Changes to a minibinder against holo-[acyl-carrier-protein] synthase

The target was holo-[acyl-carrier-protein] synthase, with the sequence: MIVGVGIDVVDVARFMATIERVPALRTRLFTPDERDLPDASLAARFAAKEAIAKALGAPPGMSWQDATVRRVVGAQPVVEMTGTVLARARELGVDRFHLSISHDAGIASAMVVAERD

The starting minibinder was: MIRLKSDSGITAEFYRDNGRIKAEMRSKDKKIEVKVEPISENDYILEVYVNGKLVKTISPENEDDGPILDEFKDESDSSFTLVGLYLLDIVEKQ

In silico complex, binder last:
Amino acid sequence: MIVGVGIDVVDVARFMATIERVPALRTRLFTPDERDLPDASLAARFAAKEAIAKALGAPPGMSWQDATVRRVVGAQPVVEMTGTVLARARELGVDRFHLSISHDAGIASAMVVAERD
Amino acid sequence: MIRLKSDSGITAEFYRDNGRIKAEMRSKDKKIEVKVEPISENDYILEVYVNGKLVKTISPENEDDGPILDEFKDESDSSFTLVGLYLLDIVEKQ
């Protein structure tokens, strides 16, 4: 059963200019393990975090660091949840996320489907 | 409308009122005012006051503000998230 869907689209160059201008954004949006990823990867991670939030109903107070994307070569990306994001997912009965990420034409995009059995 | 909350409990919200973009920030222990001044169809000045004192002007005349103003003009949820987090960072340092 689909609980929610989310999509987000990020202009990579504009996003990178913004976080370079305001270094505190990198710290607030990303875990230490994520912060050194290449530009397109960072923009895609932000798009994914936004899409996850939308799929969970975009409640205020969710921490961006509580949703991360883990990627294993040769496998689909997976969503890892902690803290505020995990609590919200449990509230909604969500037990599975499907995540797709794309980067083309200077745009990073992410789509999320949140499911429960 | 975007609602953000900092670790210290300060909130930021963007919405339209009569076709104008408004930004509201709330704190339990600070009086915060954000003025959004359109200067043309696609250009804005943002002024941030904390306890009645102007602490930041975000203006096209300042080259360093370009990326923030470019985000603000996009008016998407993700762009307002970035602007909102920047405003929270400014206010939390006061």

Every structure and binding outcome here came from computation, and none was measured.

The first design, D70E+D74W+L85N, reduced predicted binding, so the starting binder remained the template for further changes. Binder D70 and D74 had rested against target R14, the latter with a salt bridge, while L85 lay among target L25, R28, L29 and W64. The variant could not be placed reliably, but a small, neutral amide at 85 may have given up leucine's packing for little in return.

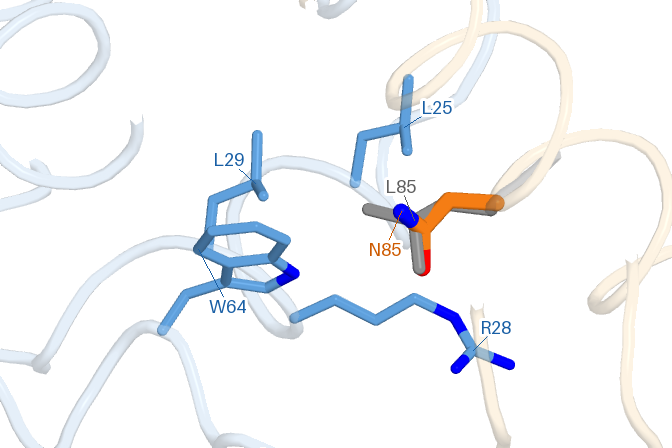
Binder L85N, with the old side chain in gray, the new in orange, and target L25, R28, L29 and W64 in blue. Each close-up shows one of several predicted models, with close polar atoms joined by dashes; the text follows the consensus of the predictions, so the two can differ.

With E71Q+D89P, predicted affinity fell sharply. E71, in the binder's first helix, had formed a salt bridge to target R14 and a hydrogen bond to target T18, and D89, in the second helix, had touched target A24. No dependable complex emerged. Glutamine removed the charge and proline probably strained the helix, so either could have been responsible.

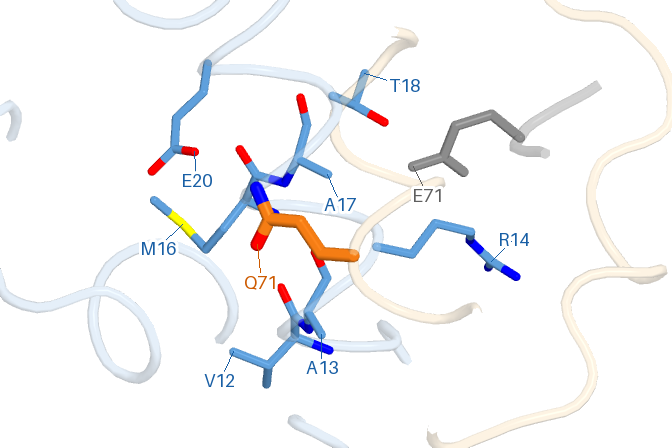
E71Q laid onto the template's pose, near target R14, A17 and T18.

D74E+D77Q+D89F was also far less likely to bind, by the model. It lengthened the acid paired with target R14, neutralized one at the edge of target E50 and K54, and replaced the aspartate by target A24 with an aromatic ring. With the new binding mode uncertain, the contacts did not single out a cause.

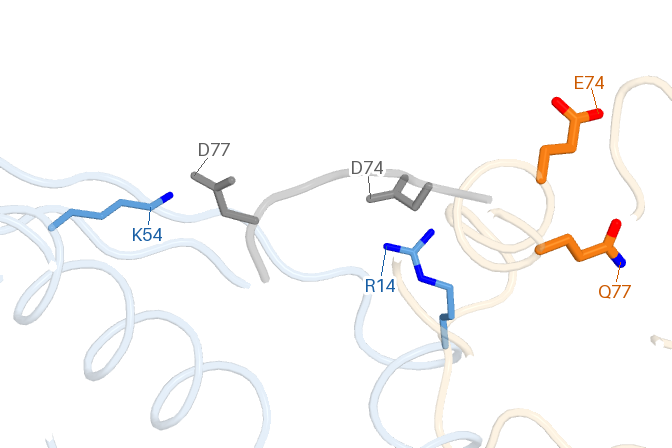
D74E+D77Q superimposed on the template's pose, with target R14 and K54.

A12V+D70E+L85E raised predicted affinity and became the template. Binder E85 still lay against target L25 and R28, and although it lost leucine's contact with target L29, it added a salt bridge to R28 and a hydrogen bond to target W64. Glutamate seemed to suit this patch, its methylenes supplying packing and its carboxylate meeting the polar groups. It could not take sole credit, however: V12 in the second strand, which had no consistent target contact, came with it, as did E70, which only grazed target R14. Binder I2 also picked up target P60.

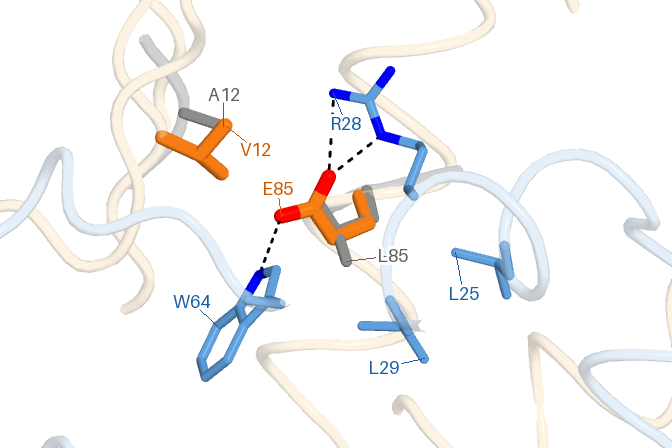
L85E+A12V, shown with target L25, R28, L29 and W64.

The predicted effect of E70D+D74S+S78D was strongly negative. The first two positions had bordered target R14, and binder S78 had sat against target F46 and E50. The model found no convincing placement, though a carboxylate between an aromatic ring and another acid was a plausible liability.

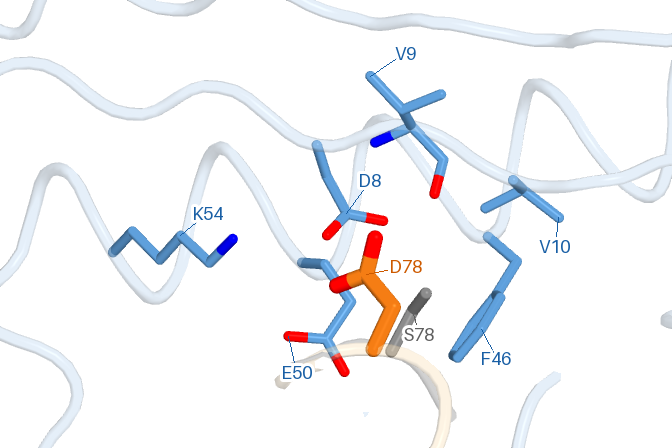
S78D laid onto the template's pose, among target D8, V9, F46, E50 and K54.

D74N+T81D+Y86R greatly reduced predicted binding. Binder T81 had nestled against target F46, E50 and W64, hydrogen bonding to E50, while Y86 covered target V22 and D74 paired with target R14. The new geometry was unresolved. Aspartate at 81 probably turned a hydrogen bond into repulsion, and arginine may have been a poor partner for the valine.

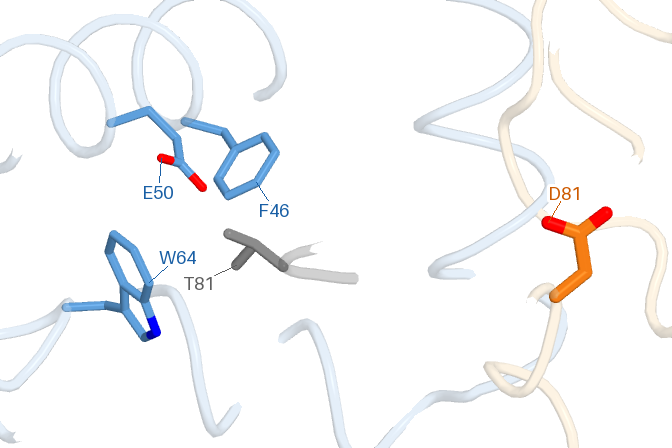
T81D overlaid on the template's pose, beside target F46, E50 and W64.

For R3V+E70D, predicted binding improved, and both changes were carried forward. R3, in the binder's first strand, had made no lasting contact, whereas V3 settled against target P60, a reasonable nonpolar match, and binder I2 let go of that proline. Binder K5 reached target G61, and E85 traded packing against target R28 for a backbone hydrogen bond to it and packing against target W64. Position 70 only brushed target R14 with either acid, which made valine the likelier contributor, though it was not tested alone.

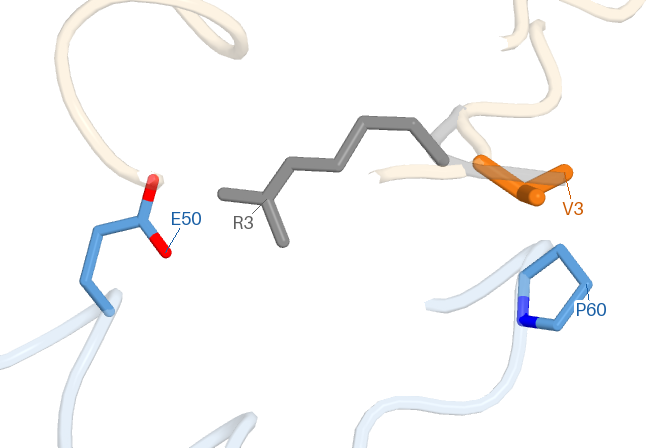
R3V with target E50 and P60.

P67A+L69I+D74S was more likely to bind, by the model, and took over as the template. All three changes lay in the first helix. A67 kept proline's contacts with target T18 and R21 but lost target A17, position 69 had no stable contact before or after, and S74 gave up the salt bridge to target R14, which was evidently dispensable here.

Around them, target R21 lost its salt bridge with binder D64 and gained a backbone hydrogen bond with binder E63, and binder D89 left target A24 to pair with target R28. Less favorably, binder D77 approached the like charge of target D8, and binder L82 lost target T18. A subtle resettling of the helices may have explained the net gain.

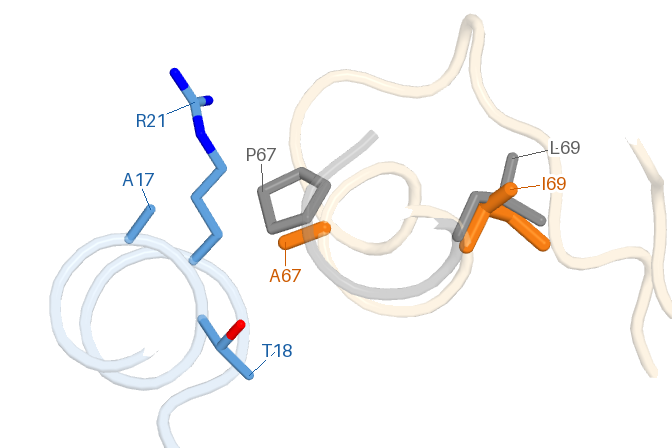
P67A+L69I, shown with target A17, T18 and R21.

Predicted affinity dropped steeply with D64L+S79F. Binder D64 had only skirted target R21 and V22, but S79 had hydrogen bonded to target R14. Phenylalanine removed that hydroxyl and added considerable bulk, making it the more obvious suspect, although there was no trustworthy structure to confirm this.

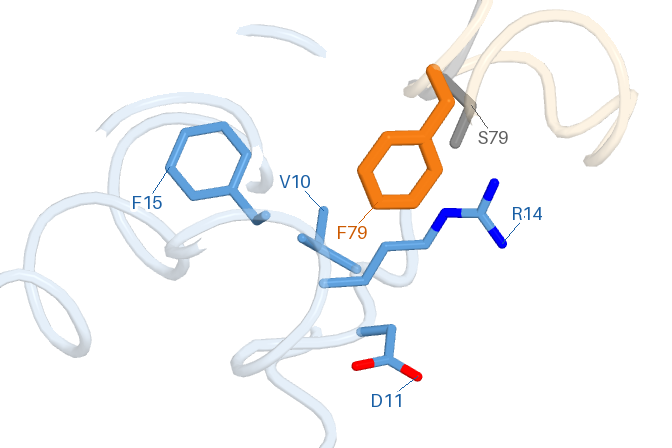
S79F near target V10, D11, R14 and F15.

E71R+E85L had a large negative predicted effect. The pair removed two acids that had held target arginines, E71 at R14 and E85 at R28, and the model no longer settled on a complex. Arginine at 71 presumably repelled its former partner, and leucine could not replace the hydrogen bond to target W64.

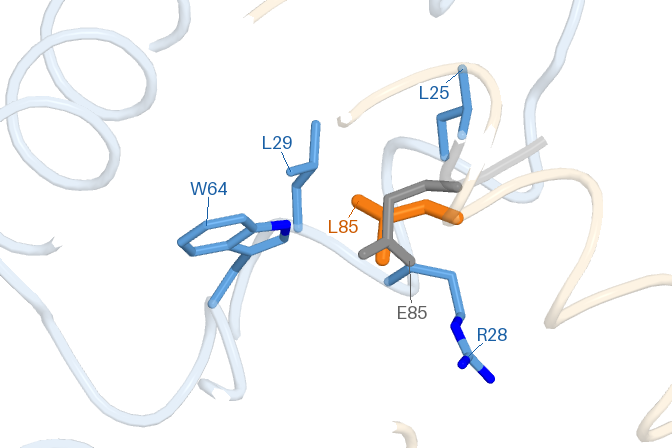
E85L beside target L25, R28, L29 and W64.

Next came A67L+E71W+D89E, for which predicted binding was much reduced. Tryptophan could not reproduce the carboxylate's bonds to target R14 and T18, and leucine may have crowded the place where alanine had met target T18 and R21. D89E kept the charge facing target R28 but extended its reach. The docking was too uncertain to separate these effects.

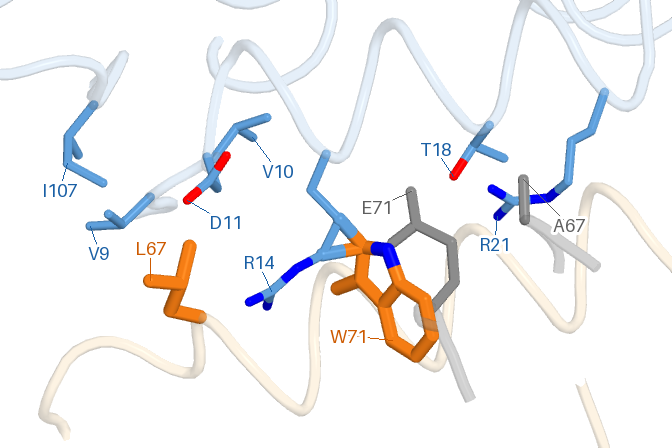
E71W+A67L with target R14, T18 and R21.

Y86F+L88P left the binder far less likely to bind in the model. Binder Y86 had leaned on target V22, and L88 had scarcely reached target R28. No clear binding mode was found. Since phenylalanine preserved the ring, proline disrupting the second helix, which carried much of the interface, seemed the better explanation.

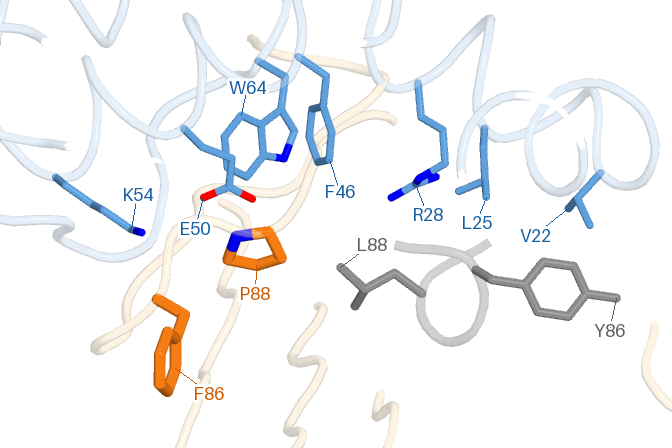
Y86F+L88P laid onto the template's pose, with target V22, L25 and R28.

After E63K+A67L+I68M, predicted affinity was far below the template's. These positions had met target T18, R21 and V22, and the variant's placement was unreliable. Lysine in the binder's loop brought positive charge near target R21, and leucine again added bulk at 67. Methionine may also have fitted target V22 less neatly than isoleucine.

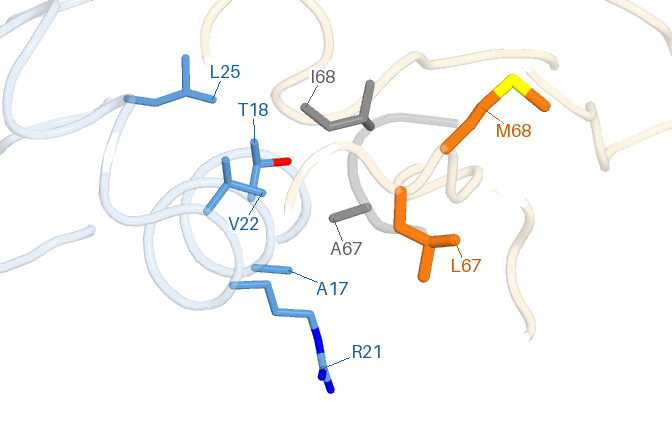
A67L+I68M superimposed on the template's pose, near target T18, R21 and V22.

S74H+S79E+E85W cut predicted binding severely. Locally the contacts looked reasonable: H74 gained a hydrogen bond to target R14, and E79 replaced serine's hydrogen bond with a salt bridge to the same arginine. W85 lay against target L25 and R28 but lacked glutamate's polar bonds to target R28 and W64. That loss may have outweighed the gains, though the contacts did not fully explain so large a fall.

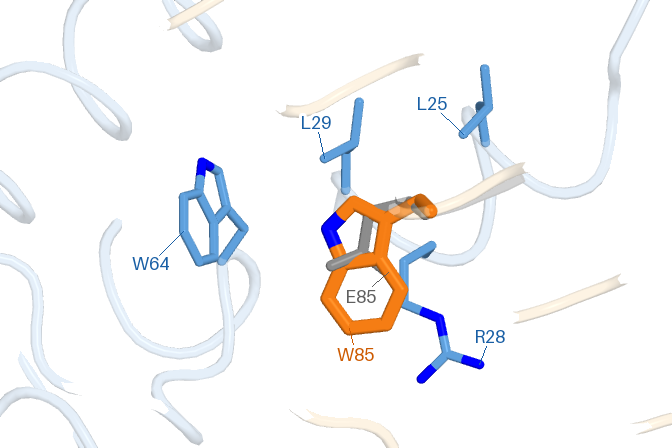
E85W among target L25, R28, L29 and W64.

The predicted effect of L4F+D64A+E85R was heavily negative. Binder L4 and D64 had been marginal contacts, at target W64 and at target R21 and V22 respectively, whereas E85 had been closely engaged. In the absence of a credible complex, repulsion between the new arginine and target R28 was the simplest inference.

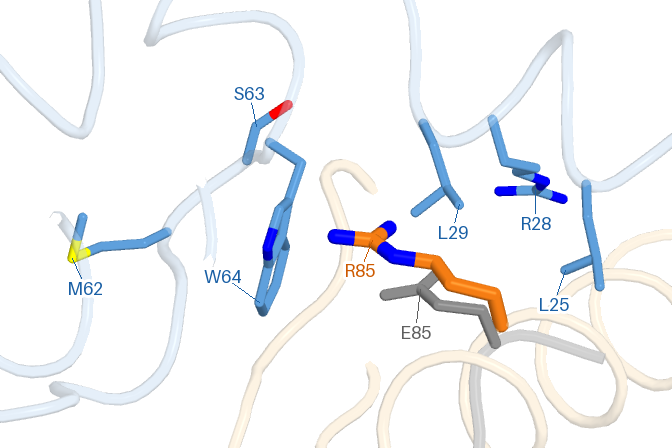
E85R with target L25, R28, L29 and W64.

With E71D+D89Y, predicted affinity fell a long way. D71 retained the salt bridge to target R14 and the hydrogen bond to target T18 but no longer packed against them, and Y89 exchanged the salt bridge with target R28 for contact with target A24. The binder shifted, losing the hydrogen bonds from S78 to the backbone of target V9 and from S79 to target R14. Side-chain length may therefore have mattered at 71, although the lost acid at 89 could also have been the cause.

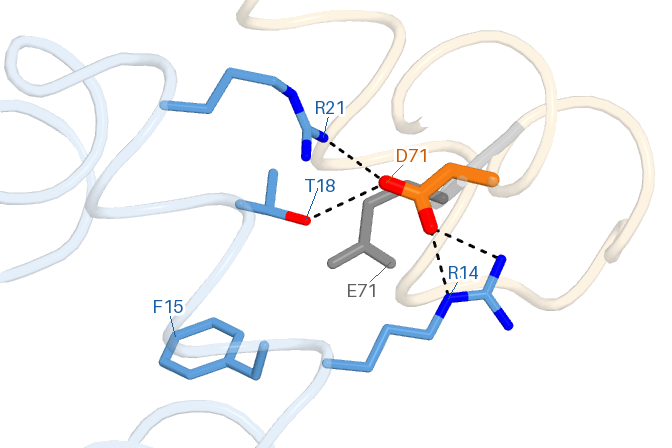
E71D near target R14, F15, T18 and R21.

D64N+E85L+L88I was less likely to bind, by the model. N64 rested against target R21, and position 88 stayed at the fringe of target R28. L85 recovered its original packing among target L25, R28, L29 and W64 at the cost of glutamate's salt bridge and hydrogen bonds, again suggesting that this patch preferred an acid to nonpolar contact alone.

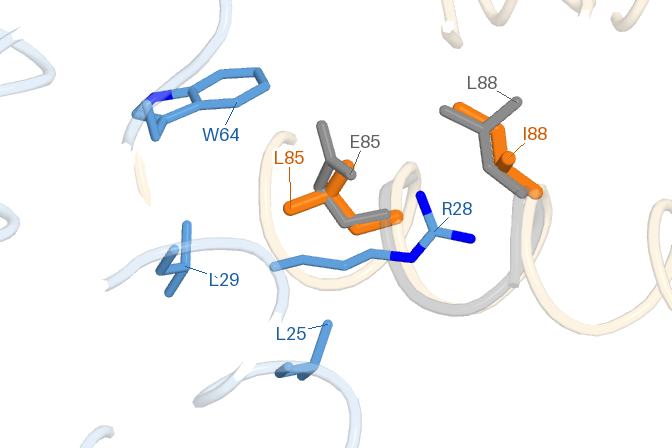
E85L+L88I, shown with target L25, R28, L29 and W64.

E63Q+L82D+E85R sharply lowered predicted binding. Binder L82 had sat among target F15, L25 and F46, where burying a carboxylate would probably be costly, and R85 reversed the charge facing target R28. The change at 63, which had shared a backbone hydrogen bond with target R21, looked milder, but no well-defined complex was available to check.

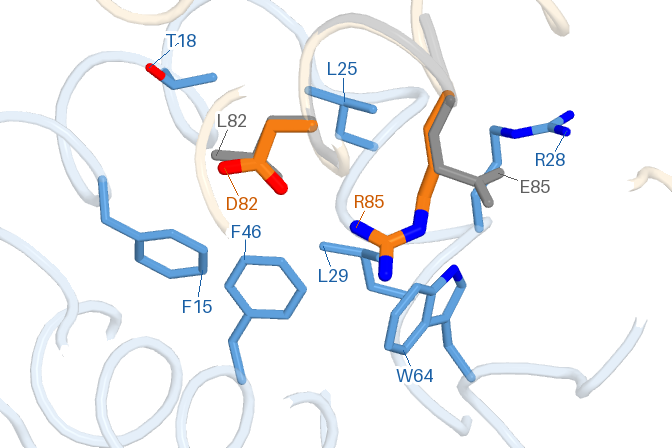
L82D+E85R laid onto the template's pose, with target F15, L25, R28, F46 and W64.

The best design overall was the template produced by P67A+L69I+D74S. Relative to the start it carried R3V+A12V+P67A+L69I+D74S+L85E, with a confidently modelled interface and much improved predicted binding.

Its sequence was: MIVLKSDSGITVEFYRDNGRIKAEMRSKDKKIEVKVEPISENDYILEVYVNGKLVKTISPENEDDGAIIDEFKSESDSSFTLVGEYLLDIVEKQ

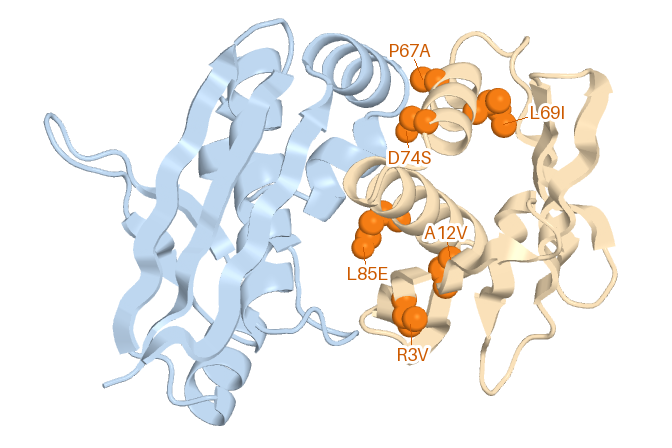
The whole final complex, with the target in pale blue, the binder in pale orange and the side chains that differ from the start as orange spheres.

Taken together, the predictions favored acids facing the target's arginines around a nonpolar center. They preferred glutamate at binder 71 for target R14 and T18, and glutamate at 85 for target R28 and W64, with binder D89 and E92 also pairing with R28. Between these, the best design kept L82 against target F15, L25 and F46, and I68 and Y86 against target V22. Small hydroxyl side chains at binder 78, 79 and 81 supplied hydrogen bonds to the target's V9 backbone, R14 and E50, respectively. At the edges, the favored designs had valine at 3 for target P60, alanine at 67 and serine at 74.

The predictions went against designs that removed or reversed the charge at binder 71 or 85, replaced D89, put acids at 78, 81 or 82, added bulk at 67 or 79, or introduced proline into the second helix. Because every design combined changes, these preferences remained inferences, best supported at 71 and 85, where several different replacements pointed the same way.